# Side-chain choices in a nanobody designed against a bacterial deaminase

## The starting design and how it sits

The starting design is a 123-residue nanobody (VHH) directed at a bacterial 2-iminobutanoate/2-iminopropanoate deaminase. All structures here, and all judgments of whether a mutation strengthens, weakens or preserves binding, come from computation rather than experiment.

Target sequence: MKKVFGKAAVPLSMAVRAGDYVYVSGQVPVVDGKVVEGGIEAQTAAVLDHVTAVLETAGCTMSDVVKTFAILTSASDFEAFNKVYATYFPVEPPARTTVEAGLMAADIMVEIEAIAYKPIG

Starting nanobody sequence: EVQLVESGGGLVQPGRSLTLSCAASGFSVPVAKMGWYRQAPGKQRELVAAVLYGLTVYADSVKGRFTISRDNAKNSIYLQMNSLRPEDTALYYCAKSKSDLVGVSYEEDNLYWGQGTQVTVSS

Modelled complex:
């Protein structure tokens, strides 16, 4: 059974639960209406904090995440990105795809989507 | 502090045009979820137009007549209202979503509001 969280006026949802899985829309590093300054490390933290907040609305935690998909605008940021990312998944990190691609706003350096697994009985 | 200041309202005849402006401070318009709402006498406040990451949404009653736009240099959004009708008479509000999460809806209790600018369309 499909359950939608945070449906917006545009054609996307904050998250969707389908059975035991929760699919989190890619989050971006915007805080208080501004793109986070401080480069890839600050932006990665902001994005993963947003993923955490979205998961909480669906009754999940970061330990429930089984897959992430990360988009970086520059491959040269990969090491610094991983440094912060690792602090959010210290135990049994999820499967991951990381790619270099353009994003929808010029100052955004990273976007991350997640899939969580949490049976609800 | 988030501030939204609307301007450009007034009294106009049916069929004429107006441009509403919303000057924003305390946040960056290009990455914010913003929109225009209106409240006619005796009615609930309704969404007129919204912009999110370059996507625009319009109420059915205004499609083809109204256009929302942004001016990033002035940190402002606009509502171009063409072919105005008496039923467009309302207090028009600029709004900004309080949530930075991707996919959150434009619920009234999750918005910052301006004070509104009156538009009256009368012959």
């Amino acid at each position: 059974m499909k359950k939608v969280f945070g449906k917006a006026a545009v054609p996307l949802s904050m998250a969707v639960r389908a059975g035991d899985y929760v699919y989190v829309s890619g989050q971006v590093p915007v805080v208080d209406g501004k793109v986070v300054e401080g480069g890839i490390e600050a932006q990665t933290a902001a994005v993963l904090d947003h993923v955490t907040a979205v998961l909480e609305t669906a009754g999940c935690t970061m330990s429930d995440v089984v897959k992430t998909f990360a988009i970086l605008t520059s491959a040269s940021d990969f090491e610094a990105f991983n440094k912060v990312y690792a602090t959010y998944f210290p135990v049994e990190p999820p499967a991951r795809t990381t790619v270099e691609a353009g994003l929808m706003a010029a100052d955004i350096m990273v976007e991350i989507e997640a899939i969580a697994y949490k049976p609800i009985g | 502090e988030v501030q939204l200041v609307e301007s450009g309202g007034g009294l106009v005849q049916p069929g004429r045009s107006l441009t509403l402006s919303c000057a924003a401070s305390g946040f960056s318009v290009p990455v914010a979820k913003m929109g225009w709402y209106r409240q006619a006498p005796g009615k609930q406040r309704e969404l007129v137009a919204a912009v999110l990451y370059g996507l625009t949404v319009y109420a059915d009653s205004v499609k083809g007549r109204f256009t929302i736009s942004r001016d990033n240099a002035k940190n402002s959004i606009y509502l171009q209202m063409n072919s105005l009708r008496p039923e467009d008479t309302a207090l028009y509000y600029c709004a900004k979503s309080k949530s930075d999460l991707v996919g959150v809806s434009y619920e009234e209790d999750n918005l910052y509001w301006g004070q509104g600018t009156q538009v009256t369309v009368s012959s």

Numbering is sequential along each chain and follows no antibody scheme. Target residues are always labelled as such, and all others belong to the nanobody.

The nanobody sits mostly on target loops. In CDR1, F27 and S28 meet target G33, while V31 rests against target V30, K34 and V35. In CDR2, L52 and L55 cover target V10, and V57 touches target A9.

CDR3 spans the site. D100 hydrogen-bonds to the backbone of target D32 and G33, and L101 lies against target M14, on a strand, and target H50, A53 and V54, on a helix. V102 meets target L12 and Q27, S105 makes a backbone hydrogen bond with target K7, and Y106 leans on target A9.

## Trial 1: V104G

V104G, in CDR3, outperforms the starting design in silico. The valine only grazes target G6, K7, A8 and M14, and glycine stays lightly in touch with the last three. The gain comes despite losing the S105 backbone bond to target K7 and the V31 contact with target K34. Contacts do not explain it, but the loop may sit more comfortably without a side chain here. This variant becomes the running best.

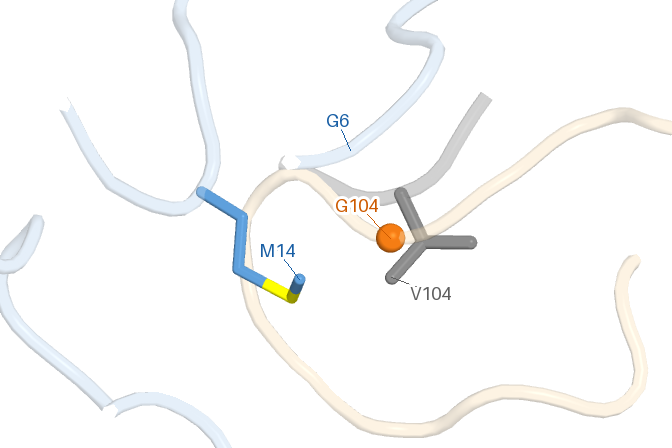
V104G near target G6 and M14, with the old side chain in gray, the new residue in orange and target residues in blue. Throughout, dashed lines are the polar contacts of just the one model drawn; the text goes by what most predictions agree on, which may be fewer bonds.

## Trial 2: Y53L

The CDR2 mutation Y53L is predicted to be beneficial and is carried forward. Tyrosine brushes target V28, V30, A105 and I108 without settling against them, and leucine brushes only target A105. No added contact accounts for the gain, although this nonpolar patch may prefer a side chain without a hydroxyl.

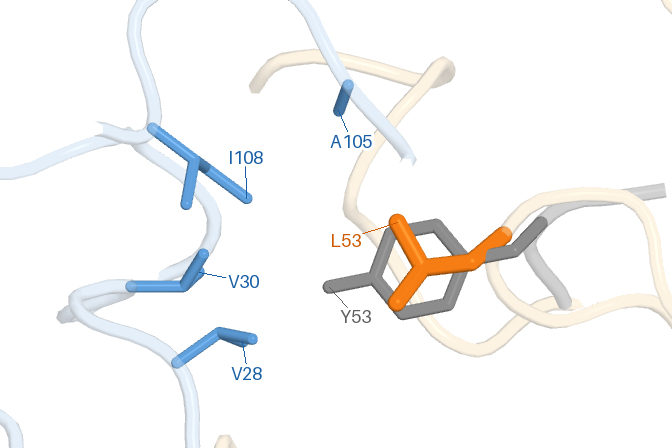
Y53L with target V28, V30, A105 and I108.

## Trial 3: Y106F

With Y106F, in CDR3, the modelled interface improves. The ring still rests on target A9, the backbone now hydrogen-bonds with that of target K7, and neighbouring E107 gains contact with the same lysine. Removing the hydroxyl plausibly lets this stretch settle closer to the target loop. F106 joins the running best.

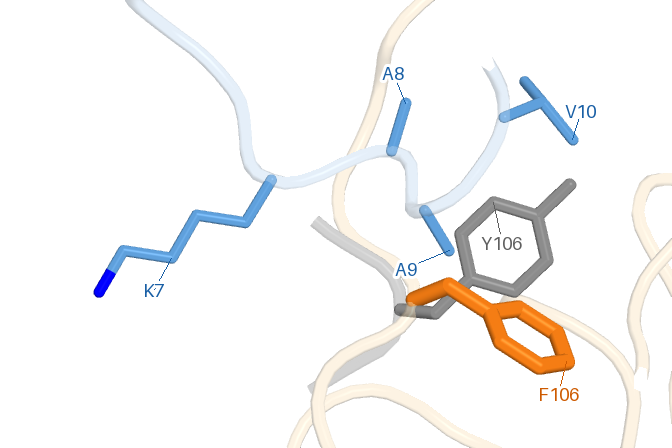
Y106F beside target K7, A8, A9 and V10.

## Trial 4: L101W

Predicted affinity is lower with L101W, in CDR3, so leucine stays. Tryptophan keeps the leucine's contacts with target M14, H50, A53 and V54 and also reaches target T57. Touching more residues need not mean fitting better: the rigid indole may be too bulky for this spot between strand and helix.

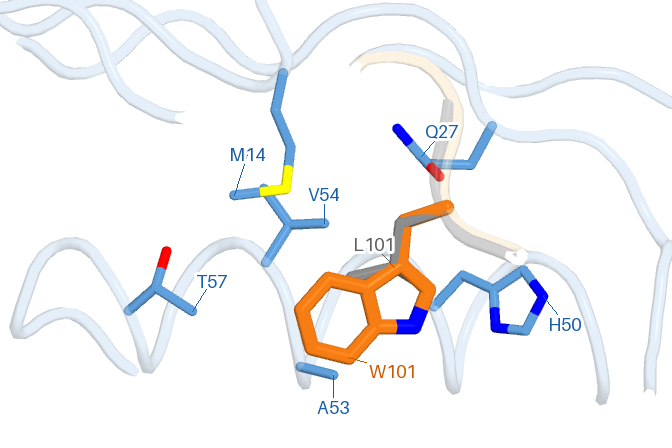
L101W among target M14, Q27, H50, A53, V54 and T57.

## Trial 5: K33R

K33R, in CDR1, underperforms the running best in silico and is dropped. Both residues contact target A8 and hydrogen-bond to its backbone, but with arginine, L55 loses its contact with target L12. The larger cationic group adds no interaction and may disturb the packing nearby.

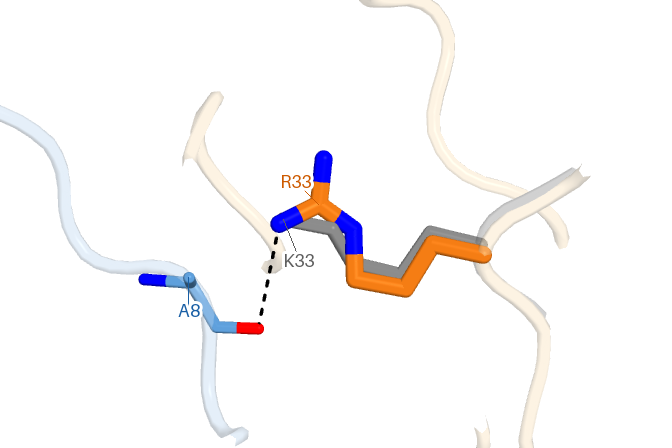
K33R next to target A8.

## Trial 6: V102K

The CDR3 mutation V102K is predicted to be neutral. In the running best, valine lies against target L12, G26, Q27 and V28. Lysine retains the contact with target G26 and the backbone bond to target Q27, adding a hydrogen bond to the target G26 backbone and a salt bridge with target E111. These polar gains seem to balance the lost packing, and valine is retained.

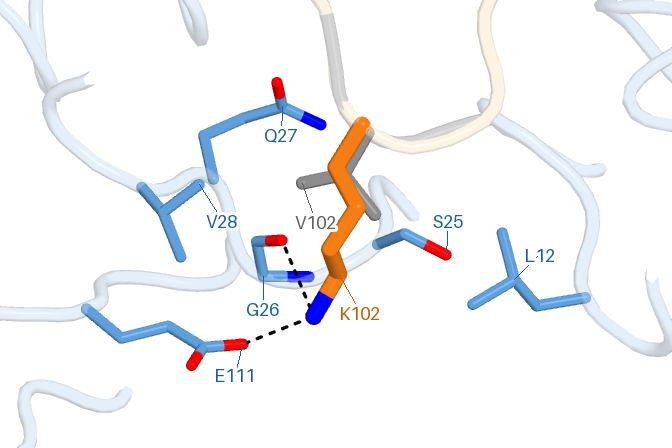
V102K with target L12, S25, G26, Q27, V28 and E111.

## Trial 7: D100S

With D100S, in CDR3, the nanobody is predicted to bind far more weakly. Aspartate rests on target V30 and V31 and hydrogen-bonds to the backbone of target D32 and G33, despite the like charge on target D32. The serine variant cannot be placed reliably, so its contacts are unknown. A carboxylate is well suited to accepting bonds from backbone amides, and this one probably acts as an anchor. D100 stays.

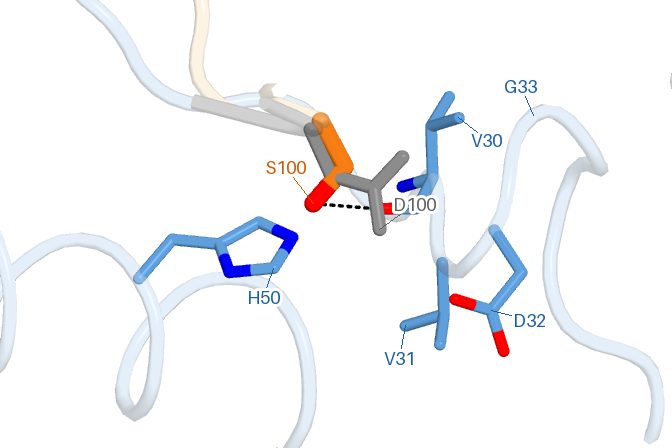
D100S with target V30, V31, D32, G33 and H50.

## Trial 8: G103N

The modelled interface deteriorates sharply with G103N, in CDR3, which is discarded. Glycine skims target G6 to A8 and target L12 to M14. Asparagine contacts target L12 and bonds to its backbone, but V102 loses target G26 and F106 loses its bond to target K7. A side chain here appears to push the surrounding loop out of position.

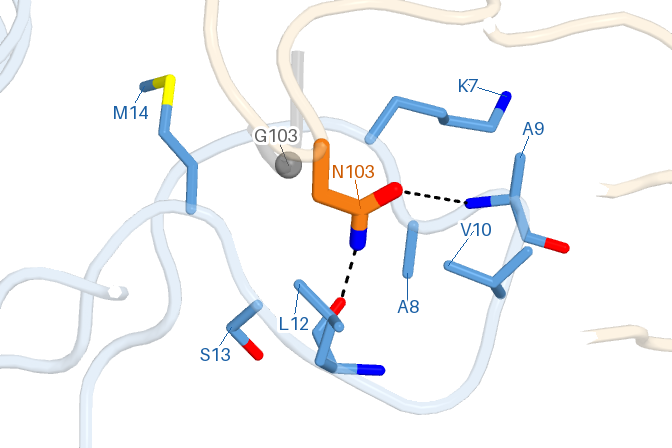
G103N alongside target K7 to V10 and target L12 to M14.

## Trial 9: T56V and D100Y

Together, T56V in CDR2 and D100Y in CDR3 are predicted to be strongly deleterious, and neither is kept. Beforehand, T56 only grazes target P11, whereas D100 holds the backbone of target D32 and G33. No trustworthy binding geometry emerges for the variant. Given D100S, loss of the aspartate is the likelier cause, but this trial does not separate the mutations.

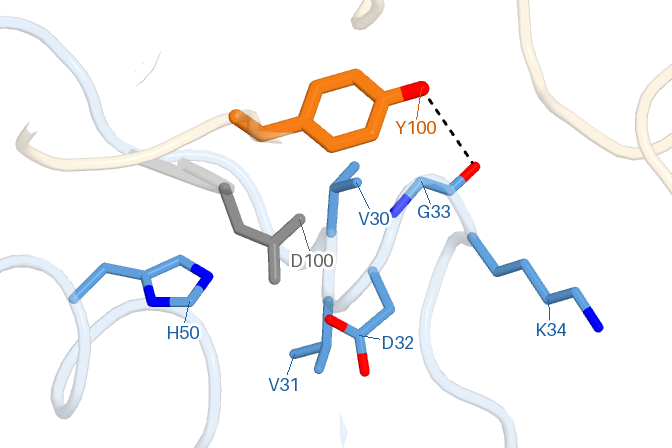
D100Y with target V30 to K34 and target H50.

## Trial 10: P30S and V57S

Predicted affinity is higher with P30S in CDR1 and V57S in CDR2, and both enter the running best. Position 30 has no lasting target contact before or after. Position 57 exchanges packing against target A9 and V10 for a hydrogen bond to the target A9 backbone. Elsewhere, A50 gains contact with target A9, and E107 forms a salt bridge with target K7. Serine suits an exposed backbone, but removing a proline could also reshape CDR1, so the credit belongs to the pair.

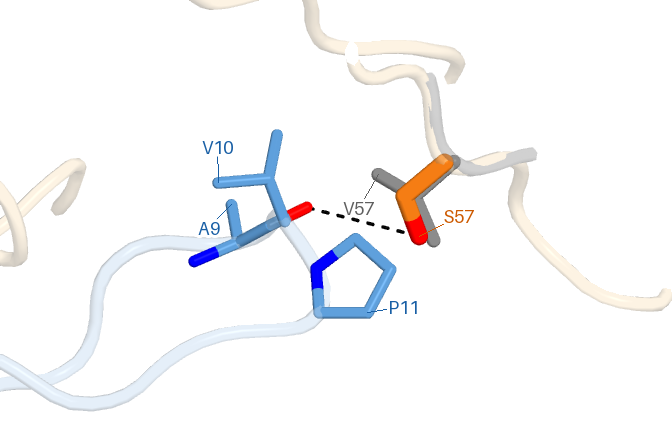
V57S beside target A9, V10 and P11.

## Trial 11: V31T and K96L

Combining V31T in CDR1 with K96L in CDR3 lowers predicted affinity, so both are left behind. V31 touches target V30 and V35, while threonine keeps only target V30. K96 has a glancing contact with target G33 that leucine lacks, and S105 gains a bond to the target K7 backbone. A hydroxyl beside two target valines may be unfavorable, although its effect is not isolated.

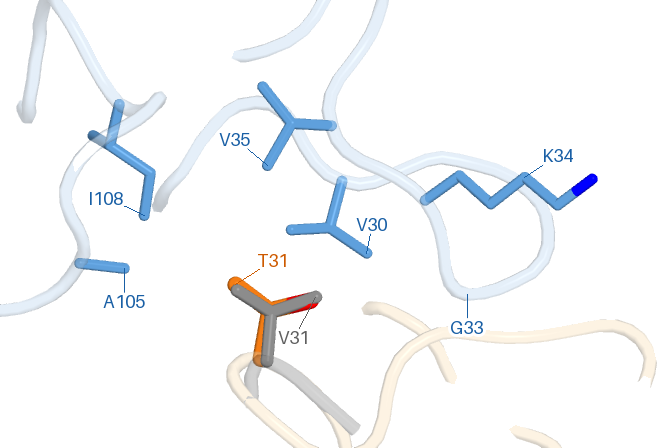
V31T with target V30, G33, K34, V35, A105 and I108.

## Trial 12: D100E

D100E is predicted to be deleterious and is not adopted. Glutamate preserves the bonds to the backbone of target D32 and G33, but its packing shifts from target V30 and V31 to target V31 and D32. The nanobody's own V31 also loses target V35. The penalty is smaller than with serine, suggesting that the carboxylate supplies much of the hold and aspartate's shorter reach positions it better.

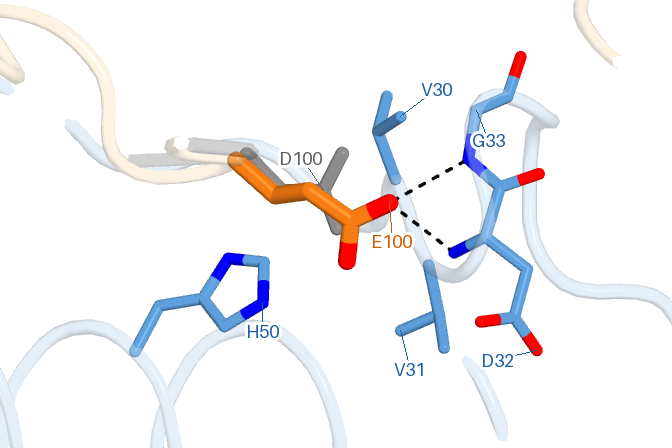
D100E beside target V30, V31, D32, G33 and H50.

## Trial 13: G104L

G104L underperforms in silico by a wide margin, and glycine remains. Leucine turns a light touch on target M14 into real packing, and S105 gains contact with target K7. However, F106 loses its backbone bond to target K7, and E107 loses both its packing and its salt bridge there. As with the original valine, bulk at this position seems to hinder the fit of CDR3.

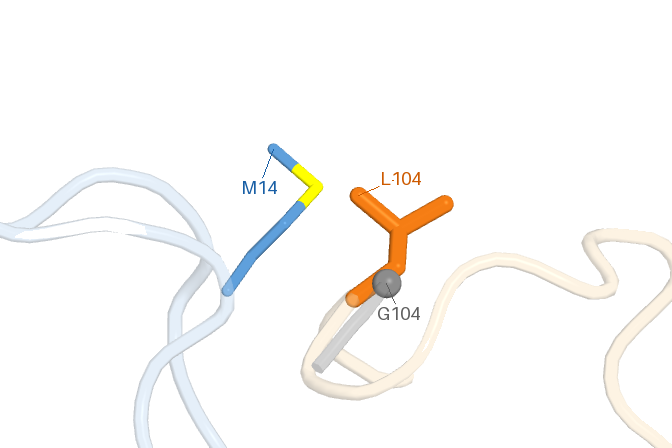
G104L next to target M14.

## Trial 14: G103Y

Predicted affinity is much lower with G103Y, leaving the running best unchanged. Where glycine only skims the surface, tyrosine presses on target L12 and S25. Meanwhile V102 loses target L12, and E107 loses its salt bridge with target K7. Both a modest amide and a large ring are costly here, which points to a need for glycine's small size or backbone freedom.

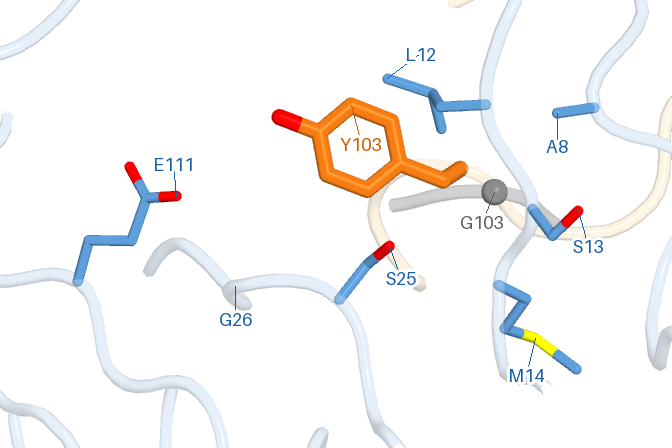
G103Y among target A8, L12, S13, M14, S25, G26 and E111.

## Trial 15: K33E

The charge reversal K33E gives a nanobody predicted to bind more tightly, and it becomes the running best. By this stage the lysine only brushes target A8. Glutamate sits against that residue and hydrogen-bonds to the target A9 backbone. Since arginine fares worse than lysine, this loop may prefer a hydrogen-bond acceptor to a long cation.

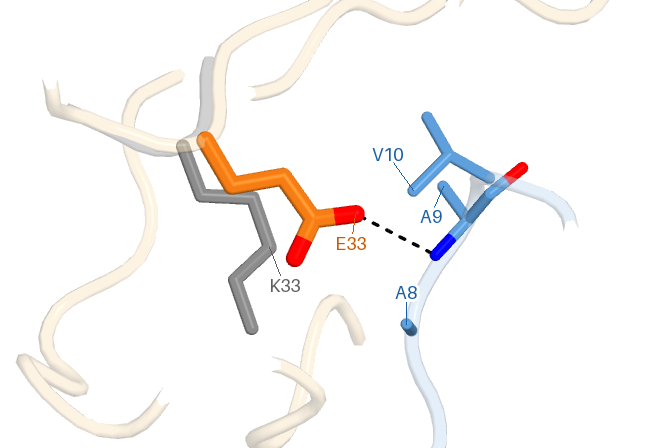
K33E beside target A8, A9 and V10.

## Trial 16: L53F

L53F leaves predicted affinity about the same, so leucine is kept. Leucine now rests on target M104. Phenylalanine adds target V28 and I108, and E33 gains a bond to the target V10 backbone, without evident benefit. The patch thus accepts a ring, hinting that the earlier tyrosine's drawback is its hydroxyl, though the surrounding design has since changed.

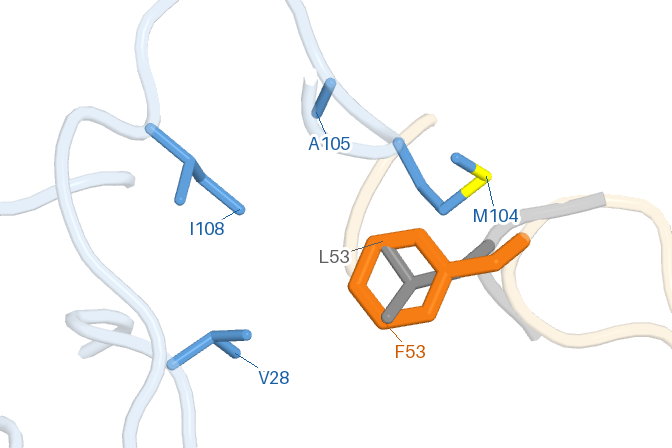
L53F with target V28, M104, A105 and I108.

## Trial 17: E33Q

E33Q performs on a par with the running best in silico, and glutamate stays. Glutamine makes the same contact with target A8 and also bonds to the target A9 backbone. Negative charge therefore seems unnecessary. The two residues share a length and an oxygen that can accept a hydrogen bond, and neither is positively charged.

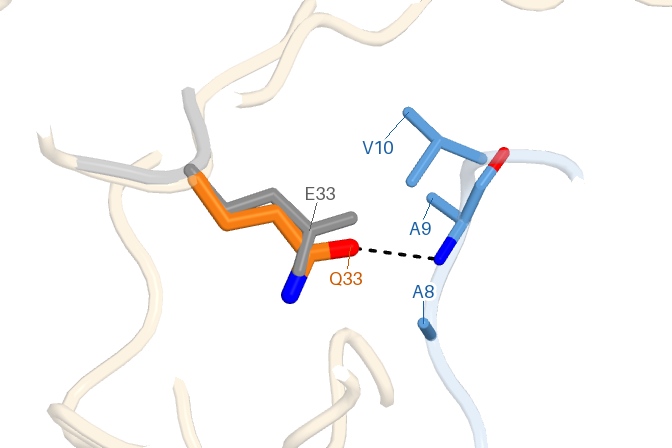
E33Q near target A8, A9 and V10.

## Trial 18: L53I and S57G

The CDR2 pair L53I and S57G is predicted to be neutral and is not carried forward. Isoleucine contacts target M104 as leucine does. Glycine gives up serine's hydrogen bond and only grazes target A9 and V10. In CDR3, G103 and G104 gain backbone bonds with target K7, while E107 loses its salt bridge to it. These changes may offset one another, and the S57 bond looks dispensable in this combination.

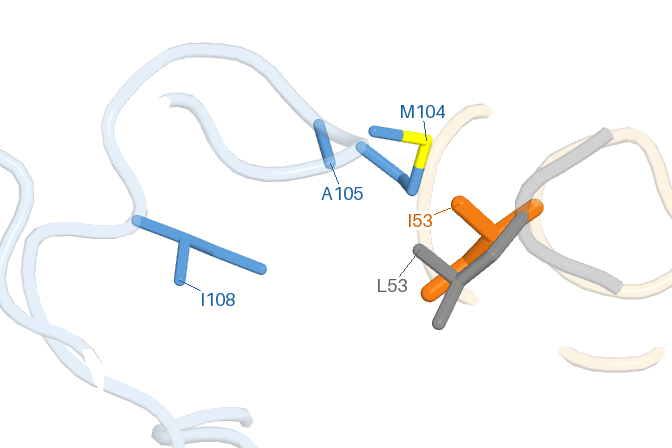
L53I beside target M104, A105 and I108.

## The best design overall

The top-ranked variant is the one from trial 15, carrying P30S, K33E, Y53L, V57S, V104G and Y106F. It far outperforms the starting design in silico, and its interface is modelled with confidence.

Final nanobody sequence: EVQLVESGGGLVQPGRSLTLSCAASGFSVSVAEMGWYRQAPGKQRELVAAVLLGLTSYADSVKGRFTISRDNAKNSIYLQMNSLRPEDTALYYCAKSKSDLVGGSFEEDNLYWGQGTQVTVSS

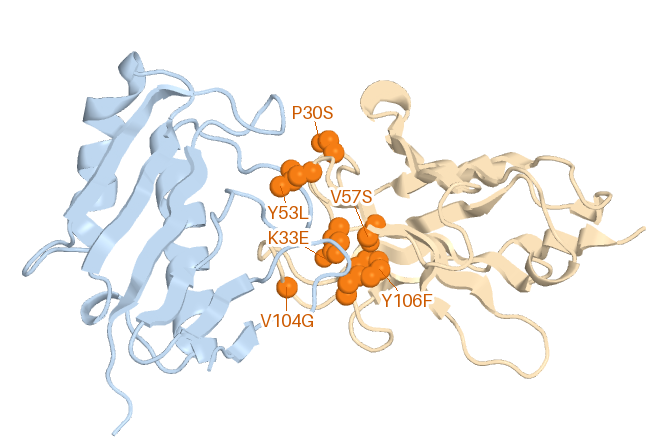
The whole final complex, with the target in pale blue, the nanobody in pale orange and the side chains that differ from the start as orange spheres.

## What this target wants from a binder

The predictions favor a CDR3 that follows the target's loops closely. Aspartate is preferred at 100, holding the backbone of target D32 and G33, and leucine at 101 suits the surface between strand and helix. Position 102 accepts valine's packing or lysine's polar bonds. Glycines are favored at 103 and 104, probably helping F106 and E107 engage target K7, and phenylalanine is preferred to tyrosine at 106.

Around this core, the models favor glutamate or glutamine at 33, facing target A8 and A9, and a nonpolar residue at 53, near target M104. V31, L52 and L55 supply further nonpolar contacts. Serines at 30 and 57 are supported only as a pair.

The predictions argue against replacing D100, adding side chains at 103 or 104, placing tryptophan at 101 or keeping a positive charge at 33. Overall, they favor a close fit to the target's backbone over the extra contacts a larger side chain can make.